# A nanobody at the surface of a GFA family protein

The target was a GFA family protein from Cellvibrionales. Its binding site combined exposed strand backbone, an aspartate and a histidine with a stretch of nonpolar side chains and loops. The binder was a 116-residue nanobody, numbered sequentially along its chain.

Target sequence: MTIRKGGCLCGQVKYFFHADKVDAVSCYCRDCQRATGSPLTTVVAVSADHLNVEGPTNTYSNKSASDRNVTRHFCPNCGSQLFTEAEMVPGVKFVKCSTLDHPSEAVTSANFWLSSAARWAPIDEKIACFDENPDG

Starting nanobody: QVQLVESGGGLVQPRGSLRLSCAASGFTKSIYLMSWYRQAPGKEREMVSTISRRGGNINYSDSVKGRFTISRDNAKNTVYLHMNSLKPEDTAVYYCNALPPASAPWGQGTQVTVSS

Computed backbone of the complex, before any changes:
């Protein structure tokens, strides 16, 4: 199992977990856009008990479209978002792949919520593109 | 509409084996994360195992690591939990989960009972 490390912009928060691969997905939903200030976010699912986090984090929670809490964890000093928890998937943390020390190790296998993407958002057409909108 | 249907539970003796299945129906699109949870009487639902879309990220709780194996068949939208070396403390209702969509309701679960 390969050790994967990351942290916030200012360096006060660091994390690590073990994974042979960083099998990731990108989300273009509006909440992800607003939360990150980016057209998308790319995440990898990690067991909450096996994500080791050092340093102070603050949280922000809101209800998703399914009326369930999503809690975003960020560095209080620099604002970097590091991982997210979803009430729907307890015991799992979704690590923001852009905060990994080696973000190119992440391999995205799908793009979700493309119906919500900004017209200027970059989309990698070599990756399976799914319009994973529950309404259609 | 998305549905999750768990099956394969039953009564088994200690050190026995079971294979649980969970079929996701109503999907025409990809599922990123499929997961198994369990809930014993009087306890909170806890994560047992997760598997990412291509199987590159597999997680196990410490209580099952080395005894349980998760796998998935993306063509069938089905996740499996192969349980070996079962112990009485594994007795619980087992539920599966899929993401996306985050709105998928929990199914009825499948009961696993390991005799003492």
């Amino acid at each position: 199992m390969t050790i994967r490390k990351g942290g916030c912009l200012c360096g006060q928060v660091k994390y690590f977990f073990h994974a042979d691969k960083v099998d990731a997905v990108s989300c273009y939903c509006r909440d992800c856009q607003r939360a990150t200030g980016s057209p998308l976010t790319t995440v990898v699912a990690v067991s909450a008990d096996h994500l080791n986090v050092e340093g102070p984090t603050n949280t922000y929670s809101n209800k998703s479209a399914s009326d369930r809490n999503v809690t975003r964890h960020f560095c209080p000093n620099c604002g970097s978002q590091l991982f997210t928890e979803a009430e729907m998937v307890p015991g799992v943390k979704f690590v923001k792949c852009s905060t990994l020390d080696h973000p190119s190790e992440a391999v995205t296998s799908a793009n979700f919520w493309l119906s919500s993407a900004a017209r200027w958002a970059p989309i990698d057409e070599k990756i399976a593109c799914f319009d994973e909108n529950p309404d259609g | 509409q998305v549905q999750l249907v768990e099956s394969g539970g039953g009564l088994v003796q200690p050190r026995g084996s079971l294979r649980l299945s969970c079929a996701a129906s109503g999907f025409t699109k990809s599922i990123y994360l499929m997961s198994w949870y369990r809930q014993a009487p009087g306890k909170e639902r806890e994560m047992v195992s997760t598997i990412s879309r291509r199987g590159g990220n597999i997680n196990y709780s410490d209580s099952v690591k080395g005894r349980f194996t998760i796998s998935r068949d993306n063509a069938k939208n089905t996740v499996y939990l192969h349980m070996n070396s079962l112990k009485p403390e594994d007795t619980a209702v087992y539920y599966c989960n899929a993401l996306p969509p985050a709105s998928a309701p929990w199914g009825q679960g499948t009961q696993v009972t390991v005799s003492s």

All structures and changes in binding described here came from computation, not measurement.

In the starting model, the nanobody's CDR1 loop lay across target V25, A45 and F94. CDR2 gathered around target D23 and S47, while CDR3 reached target M88, V89 and F112.

## Round 1: N59L/P105Q

N59L/P105Q left predicted binding about the same and was not kept. In CDR2, N59 had hydrogen-bonded to the backbone of target S47. Leucine gave up that bond but touched target A45, V46, S47 and V92, perhaps an even trade of polar for nonpolar contact. CDR3 position 105 made no lasting contact with either side chain.

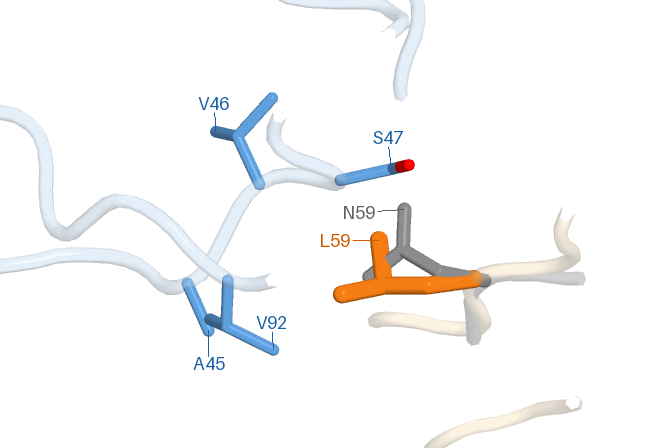
N59L beside target A45, V46, S47 and V92, with the old side chain gray, the new one orange and target residues blue. Only one of the repeated predictions is pictured each time, with dashes for its possible hydrogen bonds; the description keeps to bonds found in a majority of the models.

## Round 2: Y32A/R54K/G56N

With Y32A/R54K/G56N, predicted affinity fell sharply. In CDR1, Y32 had hydrogen-bonded to the backbone of target D23 and A45 and rested against A24, V25 and F112. In CDR2, R54 had formed a salt bridge with target D23, which G56 only grazed. Alanine removes both the ring and the hydroxyl of tyrosine, a plausible cause, but the variant gave no reliable complex to inspect.

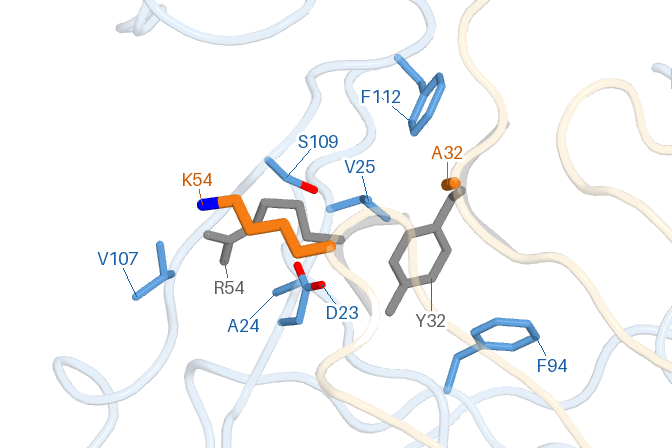
Y32A/R54K with target D23, A24, V25, V107, S109 and F112.

## Round 3: Y32M/N57V

For Y32M/N57V, the prediction was much weaker binding than the best design so far. N57, in CDR2, had hydrogen-bonded to the backbone of target K21 and D23. Neither methionine nor valine can replace the original side-chain hydrogen bonds, which may explain the decline, although the binder could not be placed with confidence.

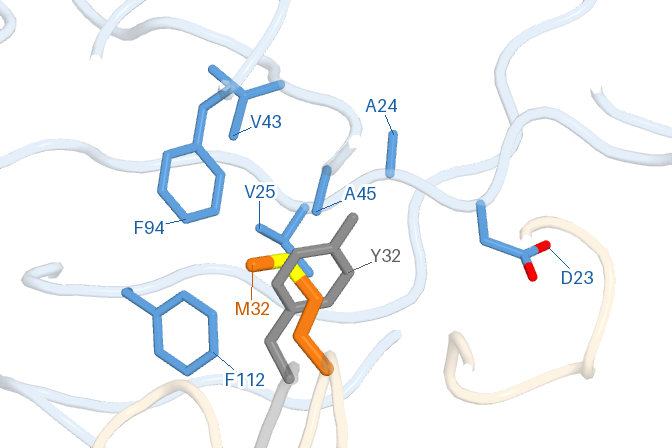
Y32M among target D23, A24, V25, A45 and F112.

## Round 4: L33F/G56S/N57D

Following L33F/G56S/N57D, the complex showed severely impaired predicted binding. In CDR1, L33 had fitted against target A45, V92 and F94, where phenylalanine might be too bulky. Serine would restrict the backbone at binder position 56, and aspartate at 57 would bring negative charge near target D23. Without a dependable model, these possibilities could not be separated.

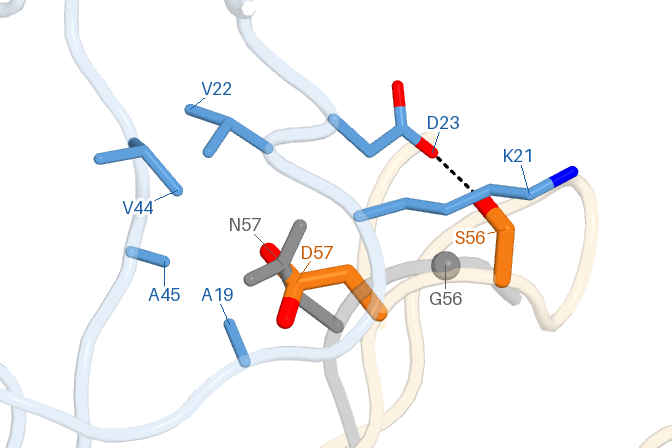
N57D/G56S near target K21, V22, D23 and A45.

## Round 5: N59H/A102T

Introducing N59H/A102T brought a decline in predicted binding. Histidine touched target V46 and S47 but lacked the asparagine's backbone hydrogen bond. In CDR3, threonine barely reached target M88, against which A102 had rested. Binder N57 also lost its bond to target K21, so the cost may have been spread across the interface. The starting design remained the best so far.

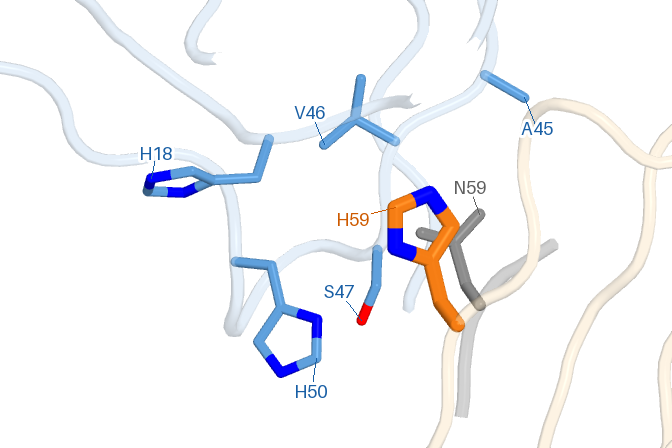
N59H beside target V46, S47 and H50.

## Round 6: N59D/L99F

Relative to the best design so far, N59D/L99F was predicted to bind better, and both substitutions were carried forward. D59 exchanged the bond to the target S47 backbone for one to target H50, a suitable partner for a carboxylate. In CDR3, F99 met target V89 and F94 as leucine had, but offered a broader, aromatic surface. Binder P101 and W106 gained contact with target M88 and P90, respectively. Either substitution could have supplied the improvement.

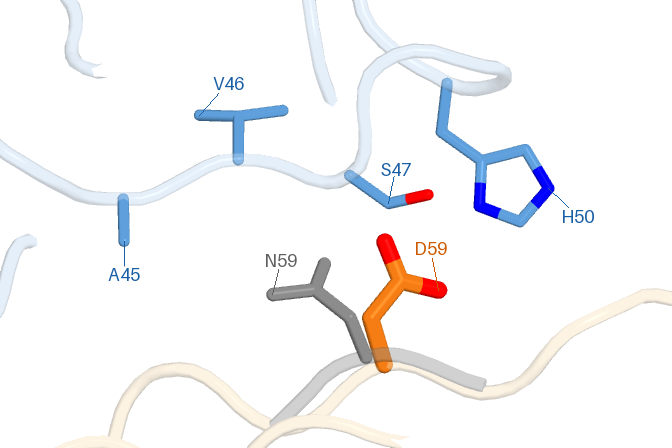
N59D with target A45, V46, S47 and H50.

## Round 7: S52T/R54Q/S103N

S52T/R54Q/S103N strengthened predicted binding and was kept. In CDR2, threonine preserved the serine's hydrogen bond to target D23. R54 no longer formed a salt bridge in the preceding design, and glutamine retained its backbone bond to D23 and contact with target S109. CDR3 position 103 made no persistent contact before or after.

The visible gains lay next door, where the backbone of binder G55 and G56 bonded to target D23, and G56 also to the target K21 backbone. The loop may have settled into a better fit.

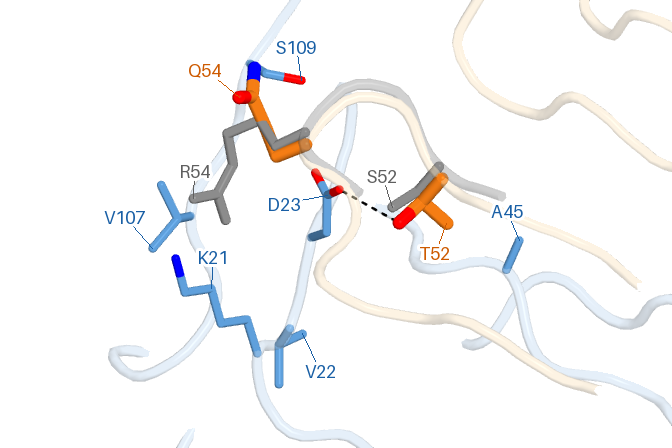
R54Q/S52T around target K21, D23, V107 and S109.

## Round 8: T52F/N57D

With T52F/N57D, predicted affinity dropped steeply, and no trustworthy arrangement emerged. Phenylalanine removed the hydroxyl that had bonded to target D23 and added considerable bulk. N57, by then bonded to the target A45 backbone, lost its ability to donate a side-chain hydrogen bond. Both variants containing N57D had fared badly, though neither tested it alone.

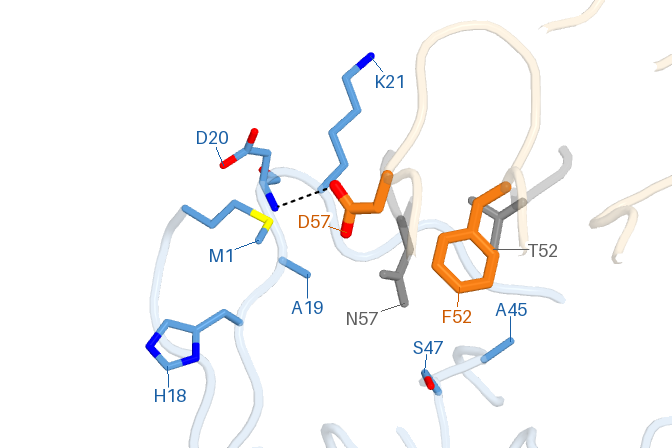
N57D/T52F near target A19, D20, K21, A45 and S47.

## Round 9: Y32F/Q54N

The prediction for Y32F/Q54N was weaker binding than the best design so far. Phenylalanine stayed against target A24 and V25 but, lacking the hydroxyl, made no hydrogen bonds to the backbone of target D23 and A45. The shorter N54 only brushed target D23 and S109, and the backbone bonds from binder G55 and G56 disappeared. Both loops thus lost polar contacts, and either loss may have mattered.

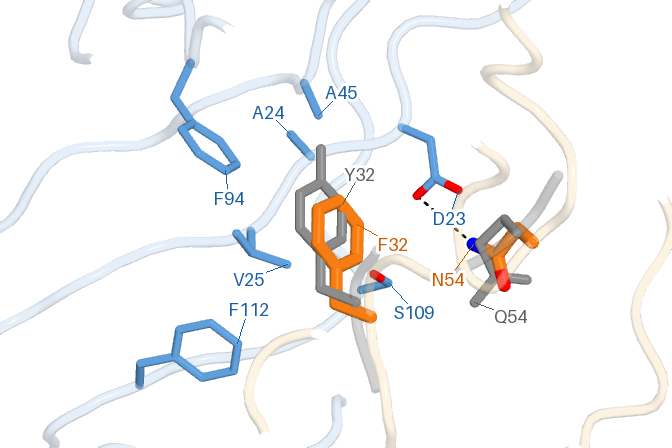
Y32F/Q54N with target D23, A24, V25, A45 and S109.

## Round 10: N57H/F99V

After N57H/F99V, the modelled complex showed impaired binding. Histidine maintained the bond to the target A45 backbone and added contact with target A19. Valine still touched target V89 but no longer reached F94. The contacts pointed to the smaller side chain at binder position 99 as the likelier cause, without proving it.

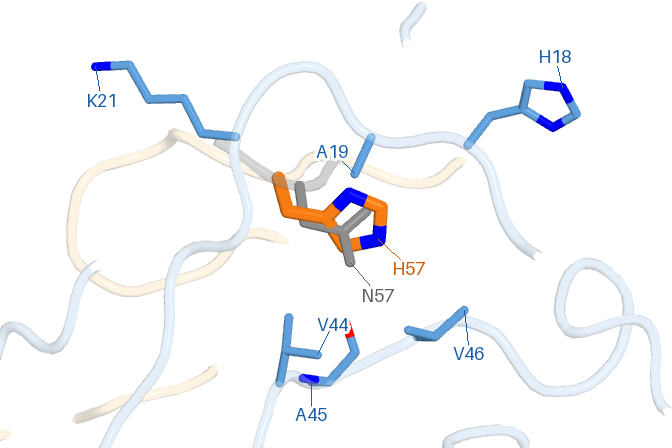
N57H beside target A19, K21, V44 and A45.

## Round 11: R53E/A102F

Introducing R53E/A102F improved predicted binding, giving a new best design so far. In CDR2, R53 had only skirted target D23, S109 and A128, and glutamate barely met S109. A102 had by then lost steady contact, whereas phenylalanine reached target P134. Binder P101 also gained contact with target F112.

Aromatic rings pair well with proline, so added nonpolar contact may have outweighed the loss of backbone bonds from binder Q54 and G55. A contribution from the charge reversal could not be excluded.

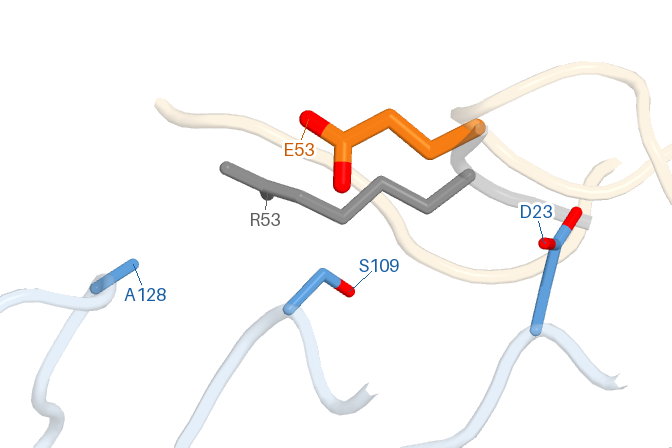
R53E near target D23, S109 and A128.

## Round 12: G56E/F102Y

Compared with the best design so far, G56E/F102Y was predicted to bind worse. Tyrosine kept the contact with target P134. E56 lay against target K21 and D23 and kept its backbone bond to D23, but lost glycine's bond to the K21 backbone. The turn may have needed glycine's flexibility, or the added charge may have been unwelcome beside D23.

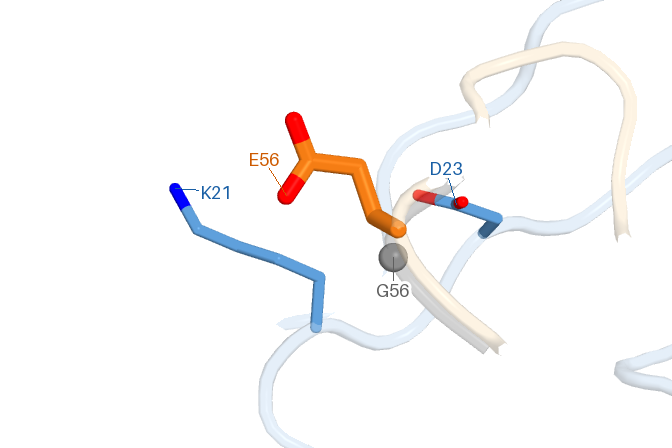
G56E next to target K21 and D23.

## Round 13: Y32M/F102Y

Y32M/F102Y greatly weakened predicted binding. Y102 again touched target P134, but M32 retained only the contact with target V25, losing the tyrosine's hydrogen bonds and its fit against D23, A24 and A45. Because the preceding round also contained F102Y and suffered less, Y32M probably accounted for much of the decline.

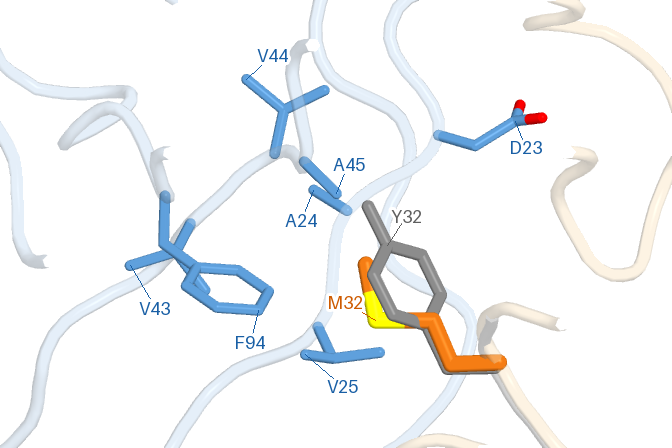
Y32M among target D23, A24, V25 and A45.

## Round 14: Y32N/N97M/P101L

With Y32N/N97M/P101L, predicted affinity fell a long way. Asparagine, polar but short, touched only target V25. In CDR3, M97 exchanged a hydrogen bond to the target M88 backbone for nonpolar contact with M88 and V89. L101 left target F112 and F130 and scarcely touched P134, all of which the proline had contacted. Each substitution removed an interaction, so none could be singled out.

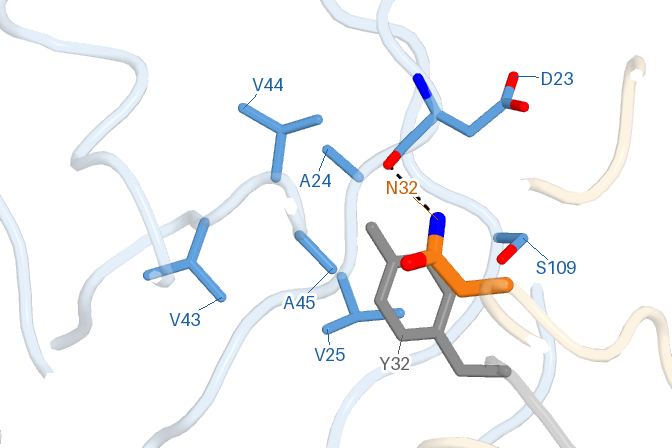
Y32N with target D23, A24, V25 and A45.

## Round 15: G55N/D59N

For G55N/D59N, predicted binding was weaker than for the best design so far. CDR2 position 55 hardly touched target D23 with either residue. Restoring N59 preserved contact with target S47 but removed the bond to H50. This supported a role for the aspartate, although replacing a loop glycine could also have been costly.

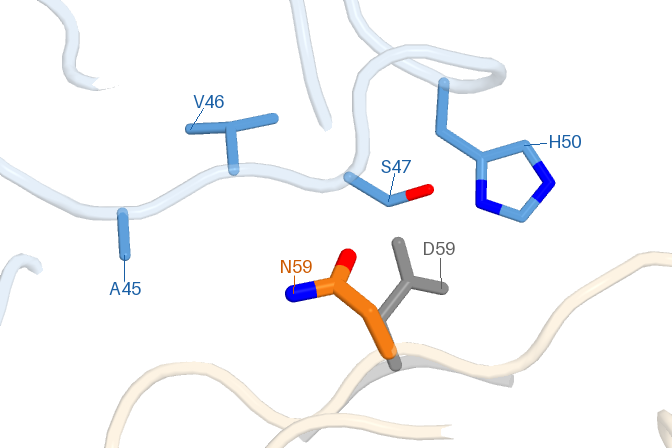
D59N beside target A45, V46, S47 and H50.

## The resulting design

The best design overall came from round 11 and carried S52T/R53E/R54Q/N59D/L99F/A102F/S103N. It was predicted to bind far better than the starting nanobody, and its interface was modelled with confidence.

Final nanobody: QVQLVESGGGLVQPRGSLRLSCAASGFTKSIYLMSWYRQAPGKEREMVSTITEQGGNIDYSDSVKGRFTISRDNAKNTVYLHMNSLKPEDTAVYYCNAFPPFNAPWGQGTQVTVSS

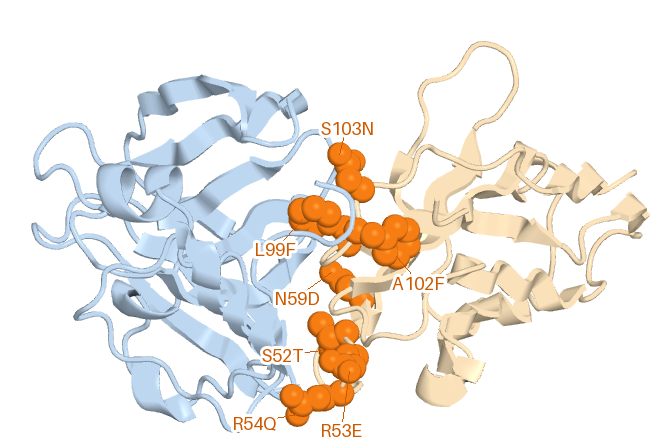
The final complex, with the target pale blue, the binder pale orange and side chains that differ from the start as orange spheres.

## What this target wants from a binder

The predictions favored tyrosine at binder position 32, with its ring against target A24 and V25 and hydrogen bonds to the backbone of D23 and A45. Every variant that replaced it fared worse. Beside it, binder L33 covered target A45 and V92.

Around target D23, the models preferred small hydrogen-bonding side chains and available backbone, supplied by binder T52, G56 and N57. A salt bridge from binder position 54 appeared dispensable. Target H50 suited carboxylates, provided by binder D59 and D62.

The nonpolar stretch favored rings: binder F99 against target M88, V89 and F94, P100 and P101 against target F112, F102 against target P134, and framework Y37 and W106 against target P90. Binder N97 added a bond to the target M88 backbone.

The predictions argued against replacing binder Y32 or P101, shrinking position 99 to valine, adding bulk at 52, or placing acidic side chains at 56 or 57. Because substitutions were always tested in combination, these preferences remained inferences about individual positions.